User: What surface does this minibinder cover on its target, a TlpA family protein disulfide reductase from Aliikangiella?

Target: MIVNQSDKQKNFTQIRKTIAYKFTLILFMNALFLAGCSQNGEFMLMNGEKRSLDDYQGSWVVVNFWAEWCAPCLEEVPELNKIHGTSADQPIQVIGVSFDPLENQQITAIINKWKIKYPVMASDPVPILPFGLPAQLPTNYLINPQGEVVEKLIGKQSAETILKAIGRTKNKN

Starting binder: QVRFSEEILRDFYAIRDLVRRVRENPSREELEEYLRIVDEWLRKYRRIRRRGGLSPQEAMETEQALKNSEYVRDKILRKLREL

This is the structural model for those sequences.
């Protein structure tokens, strides 16, 4: 019996094409996993802009949880105003988040009454953040210029204590 | 600083989840179920307030639970009127 050389070559080529297709499909599926693996938050600002924390890469971000009935939260506002839009090694941005869900008109009234000078998230749609509701107020989450949450600051902060937190965390990662 | 109990935080998370679900274009039947859930929360916290004997912290948590439950209730009712 003579084995057909053409049949062996067709089978080898078909096996190589099948293996290459499987490797391509595997690489494509792994790329989809990585691309869909993480979204660093999604929220609406009171000015109507849709944002994520990824939009703030290159800046330090302080996400400030407050409530209208929280006296130390109100006391913190001048210190947050002072640091918002300033720089350490990189720019510093403050974003406020109401602990309680509030209507936009209520948030606007508090912004005006408290003289908040930094952006504030709307409560609806509910912000999607890489951290949950804090158990204590005020709480400030510190996000580095790479978009990573590097510290949770529990209790009233000053511009000085926030700058110190930046200083101790700026080289993490 | 103000600290919240784990139980009240679970209810606050559930309230936020309902606000999200209301935006996801629920059916009338789903909205009516959400309303039943919120009305049960309101009855629970109204009973707690009426019994009295609450610490200052418990009284604050109870009032916030009522306010937050009313917030989501109002969202549900507005959505029902749009249907």
């Amino acid at each position: 019996m003579i084995v057909n050389q053409s049949d062996k070559q067709k089978n080898f080529t078909q096996i190589r094409k099948t293996i290459a297709y499987k490797f391509t499909l595997i690489l494509f599926m792994n790329a989809l996993f990585l691309a869909g693996c993480s979204q660093n938050g999604e929220f609406m600002l009171m000015n109507g802009e849709k944002r994520s924390l990824d939009d703030y890469q290159g800046s330090w971000v302080v996400v400030n949880f407050w409530a209208e009935w929280c006296a130390p939260c109100l006391e913190e506002v001048p210190e947050l105003n002072k640091i918002h839009g300033t720089s350490a090694d990189q720019p510093i941005q403050v974003i406020g988040v109401s602990f309680d869900p509030l209507e936009n008109q209520q948030i606007t009234a508090i912004i005006n009454k408290w003289k908040i000078k930094y952006p504030v998230m709307a409560s609806d749609p509910v912000p999607i953040l890489p951290f949950g509701l804090p158990a204590q107020l005020p709480t400030n989450y510190l996000i580095n210029p790479q978009g990573e949450v590097v510290e949770k600051l529990i209790g009233k902060q000053s511009a000085e204590t926030i700058l110190k937190a930046i200083g101790r965390t700026k080289n993490k990662n | 600083q103000v600290r919240f109990s784990e139980e009240i935080l679970r209810d606050f998370y559930a309230i936020r989840d309902l606000v999200r679900r209301v935006r996801e274009n629920p059916s009338r039947e789903e909205l009516e179920e959400y309303l039943r859930i919120v009305d049960e929360w309101l009855r629970k916290y109204r009973r707690i307030r009426r019994r009295g004997g609450l610490s200052p912290q418990e009284a604050m948590e109870t009032e916030q639970a009522l306010k937050n439950s009313e917030y989501v209730r109002d969202k549900i009712l507005r959505k029902l009127r749009e249907l």

Advisor: It covers mostly loops, with a hydrophobic patch around target Trp69, Phe99 and Leu133 and acidic groups at Asp100, Glu103 and Asp124. The binder's opening loop pairs with the backbone of target Ala135 and Leu137, while its first and third helices cover the rest. All structures and binding changes here are computed predictions, not laboratory measurements. Each round modifies the best design so far, called the template.

User: What does Y13I do?

Advisor: Y13I is predicted to be beneficial and enters the template. In the first helix, isoleucine still touches target Leu133 but loses tyrosine's hydrogen bond to that backbone and its contact with Gly132. These losses do not explain the gain.

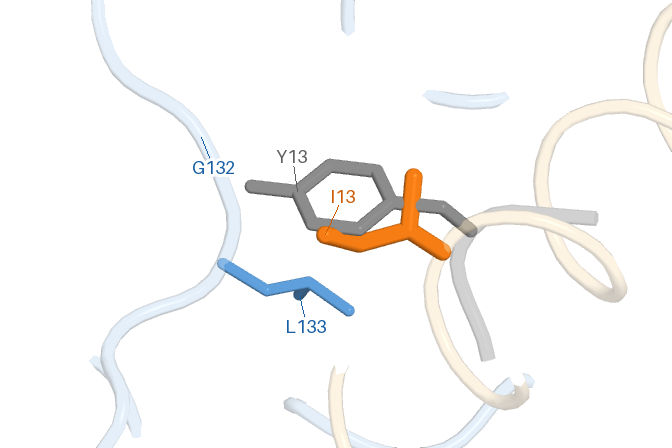
Y13I beside target Gly132 and Leu133, with the old side chain gray, the new one orange and target residues blue. Only one of the repeated predictions is pictured each time, with dashes for its possible hydrogen bonds; the text counts only contacts that most of the models share.

User: And F4W+I13E+V19I?

Advisor: The combination is computed to be favorable, and all three changes carry forward. Binder Trp4 keeps the loop against target Trp69, Phe99 and Ala135 but leaves Leu137. Binder Glu13 restores the hydrogen bond to target Leu133, and Ile19 reaches beyond target Val126 to Pro101 and Asp124. This round alone cannot divide the credit.

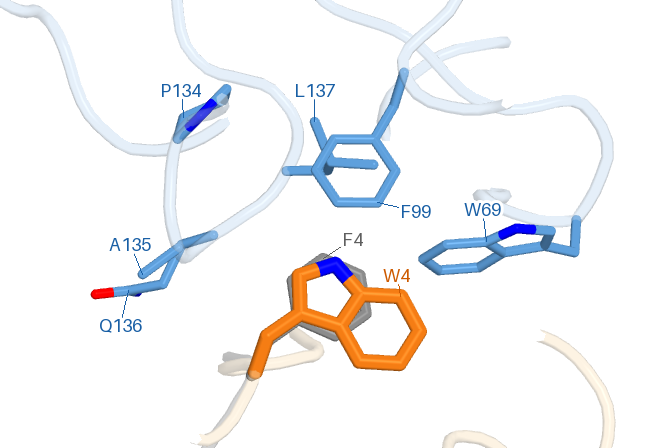
F4W among target Trp69, Phe99, Ala135 and Leu137.

User: What about I19V alone?

Advisor: I19V is predicted to be strongly deleterious, so Ile19 stays. Valine, one carbon smaller, retains target Val126 but loses Pro101 and Asp124. Isoleucine probably fills a gap between the first helix and these loops.

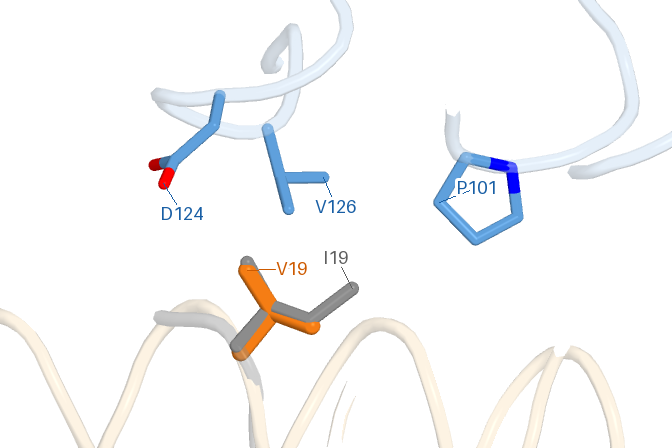
I19V with target Pro101, Asp124 and Val126.

User: How does R20Y+Y71L fare?

Advisor: It is computed to be highly unfavorable, leaving the template unchanged. Binder position 20 only grazes the target with either side chain. In the third helix, Tyr71 lies against target Pro101, Leu102 and Glu103, a surface leucine hardly reaches. Losing the broad ring is the likelier cause, though it is not isolated.

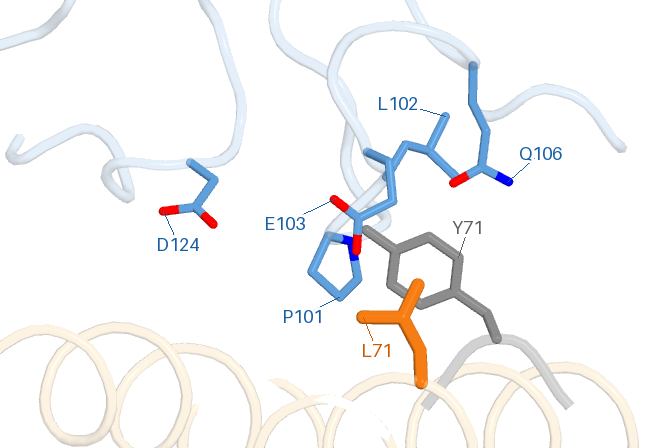
Y71L near target Pro101, Leu102 and Glu103.

User: What comes of Q1M+W4M?

Advisor: This pair is predicted to be beneficial and joins the template. Binder Met1 rests on target Gln136, whereas glutamine makes only glancing contacts. Met4 keeps tryptophan's partners, and binder Val2 regains a backbone hydrogen bond with target Leu137. Flexible methionine may let the loop settle, but either change could be responsible.

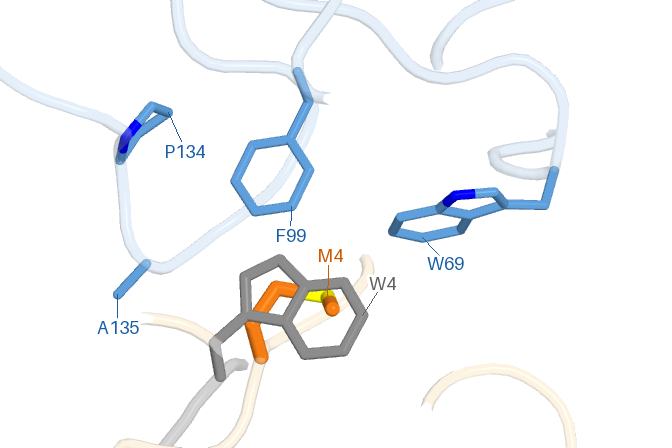
W4M with target Trp69, Phe99, Pro134 and Ala135.

User: And E13I+Y71S?

Advisor: Together they are computed to be unfavorable and are not kept. Binder Ile13 cannot hydrogen-bond through its side chain to target Leu133, and small Ser71 gives up tyrosine's packing. Binder Arg78 also loses its salt bridge to target Glu103. Any of these losses may contribute.

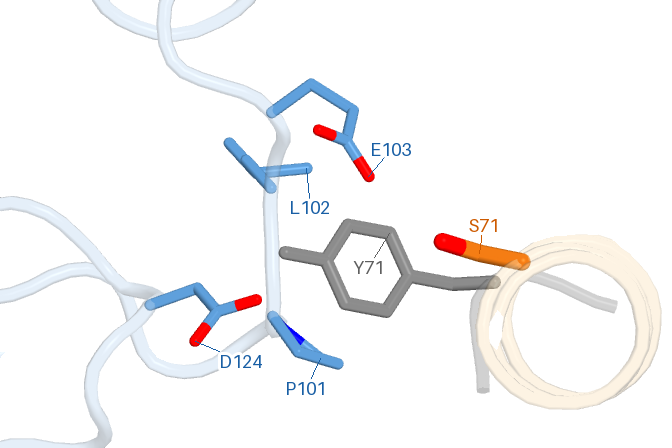
Y71S beside target Pro101, Leu102 and Glu103.

User: What happens with L9I+R23L?

Advisor: The pair is predicted to be deleterious, so the template stands. In the first helix, Ile9 keeps target Phe99 and Ala135 but loses Leu133 and Pro134. Binder Leu23 still meets target Pro125 but lacks the charge for arginine's salt bridge to Asp124. Shape, charge or both could matter.

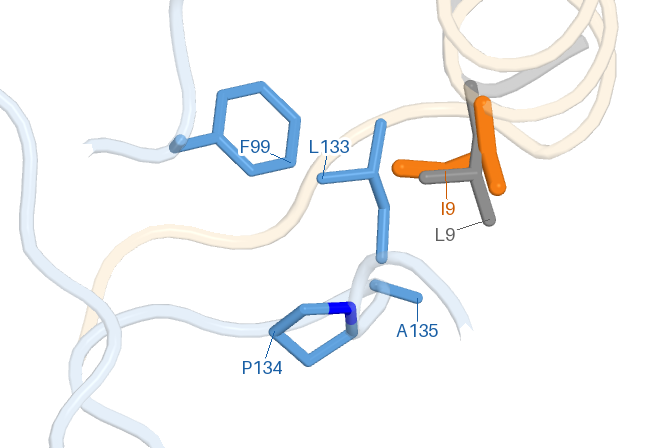
L9I among target Phe99, Leu133, Pro134 and Ala135.

User: How about I15K+R16W+R23N?

Advisor: These first-helix changes are computed to be strongly unfavorable and are dropped. Binder Trp16 touches more of the target than arginine, adding Phe99, Asp100 and Pro101 among others, while position 15 remains marginal. However, Asn23 reduces the salt bridge with target Asp124 to a hydrogen bond, and binder Glu13 and Asn68 lose their hydrogen bonds. The added packing apparently cannot compensate.

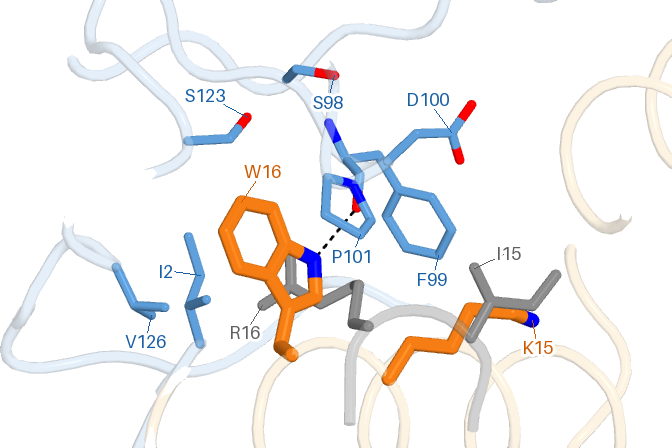
R16W and I15K with target Phe99, Asp100, Pro101 and Val126.

User: What does R23M do by itself?

Advisor: R23M is predicted to be highly deleterious, and arginine stays. The salt bridge to target Asp124 disappears and the binder shifts, placing methionine against target Phe99, Ala135 and Leu137. Binder Lys75 and Arg78 lose their bridges to target Glu103. This suggests Arg23 helps hold the binder in position.

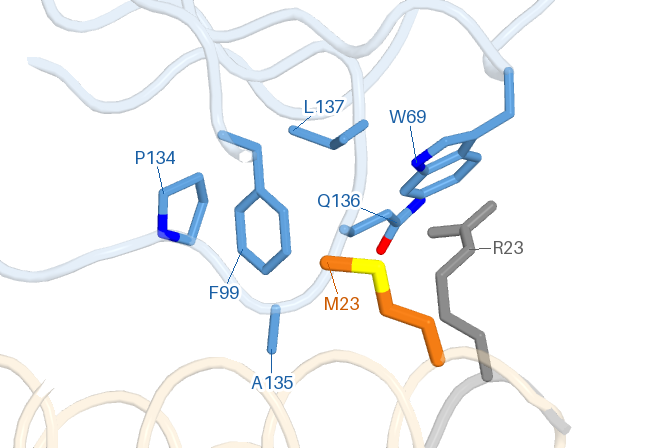
R23M near target Phe99, Ala135 and Leu137, with the old binder superimposed on the new pose.

User: And R23V+N68K+K75Y?

Advisor: The trio is computed to be very unfavorable and is discarded. In the template, these binder positions bond to target Asp124, Asp100 and Glu103. The variant cannot be placed reliably, so its contacts are unknown, though removing two salt-bridging side chains plausibly hurts.

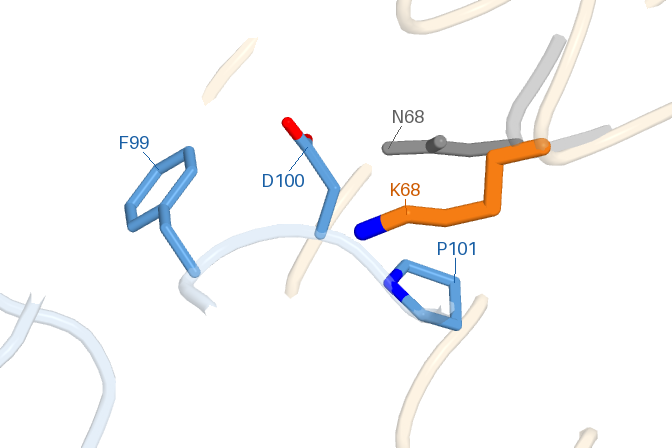
N68K near target Phe99, Asp100 and Pro101, with the variant superimposed on the earlier design's pose.

User: What about N68D?

Advisor: N68D is predicted to be strongly deleterious, so the third helix keeps Asn68. Asparagine hydrogen-bonds to target Asp100. Aspartate packs similarly against Asp100 and Pro101, but replaces a hydrogen-bond donor with a negative charge beside another. Repulsion is the likely penalty.

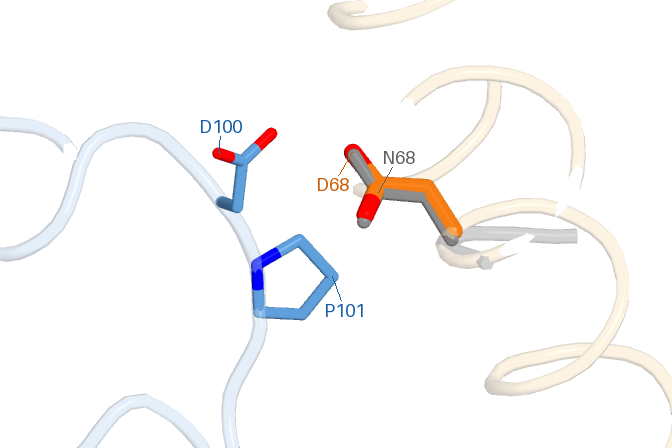
N68D beside target Asp100 and Pro101.

User: How does Q64R compare?

Advisor: It is predicted to be neutral, and the template retains Gln64. Arginine stays against target Trp69 and exchanges glutamine's hydrogen bond to Asp100 for a salt bridge. The two arrangements seem about equally useful at this third-helix site.

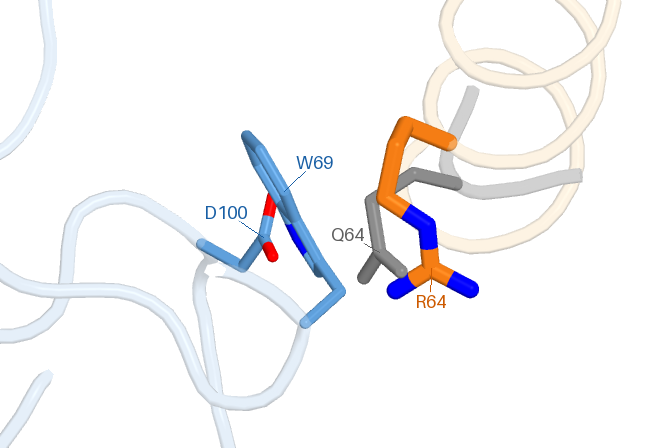
Q64R with target Trp69 and Asp100.

User: What follows from N68Q+Y71R?

Advisor: This round is computed to be highly unfavorable, and neither change is kept. Binder Gln68 preserves the hydrogen bond to target Asp100, although binder Gln64 loses its own. Arg71 merely brushes the target loop that tyrosine covers. That again points toward the ring, without clearing N68Q.

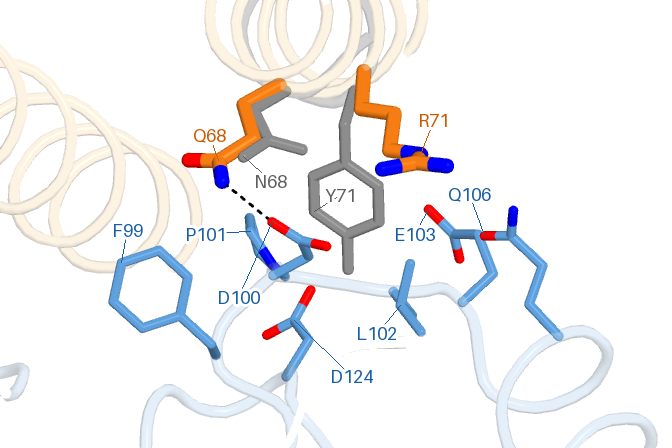
Y71R and N68Q with target Asp100, Pro101, Leu102 and Glu103.

User: And I15R+D74N?

Advisor: They are predicted to be severely deleterious, so the template holds. Binder Ile15 only skims target Pro101, and Arg15, Asp74 and Asn74 make no consistent target contact. The binder nevertheless docks differently, which the local contacts do not explain.

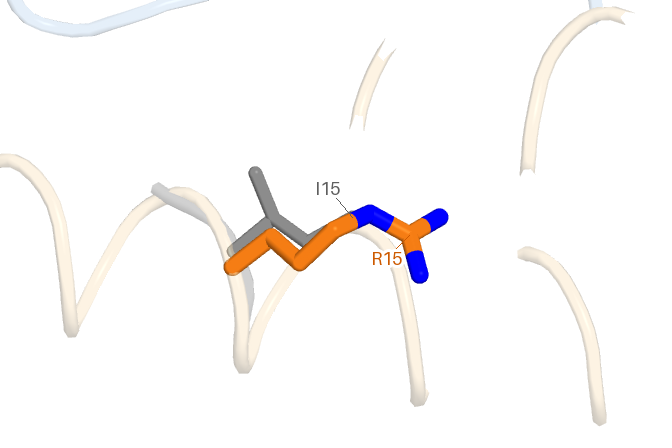
I15R with the old binder superimposed on the new pose and no target residue close enough to draw.

User: What does Q64N do?

Advisor: Q64N is computed to be unfavorable, and glutamine remains. Asparagine hydrogen-bonds to both target Trp69 and Asp100 but no longer packs against Asp100. Since the longer arginine is tolerated, reach may matter more than an added hydrogen bond.

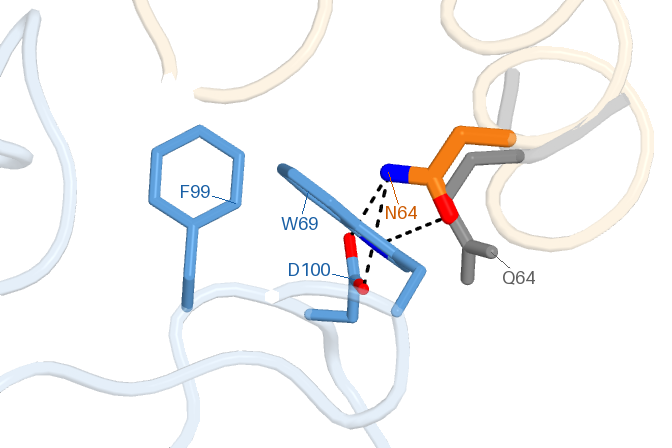
Q64N beside target Trp69, Phe99 and Asp100.

User: Which design is best overall?

Advisor: The template from the fifth round, carrying Q1M+F4M+Y13E+V19I relative to the start. Together these changes are predicted to be strongly beneficial, and the interface is modelled with confidence.

Final binder: MVRMSEEILRDFEAIRDLIRRVRENPSREELEEYLRIVDEWLRKYRRIRRRGGLSPQEAMETEQALKNSEYVRDKILRKLREL

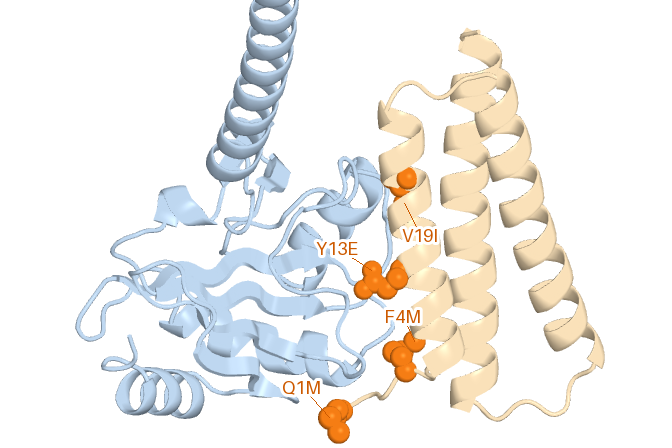
The whole final complex, with the target pale blue, the binder pale orange and side chains that differ from the start as orange spheres.

User: What does this target want from a binder?

Advisor: The predictions favor hydrophobic side chains over target Trp69, Phe99 and Ala135, supplied by binder Val2, Met4, Leu9, Phe12 and Met60, along with backbone pairing by the opening loop. Binder position 19 does much better with isoleucine than valine. Tyrosine appears preferred at 71, although its replacements all come with other changes.

Near the target's acids, they favor positive charges and hydrogen-bond donors: binder Arg23 for target Asp124, binder Lys75 and Arg78 for target Glu103, and binder Asn68 plus glutamine or arginine at 64 for target Asp100. They argue against removing the charge at 23, placing an acid at 68, shortening 19 or 64, or assuming that residues with little target contact are free to change.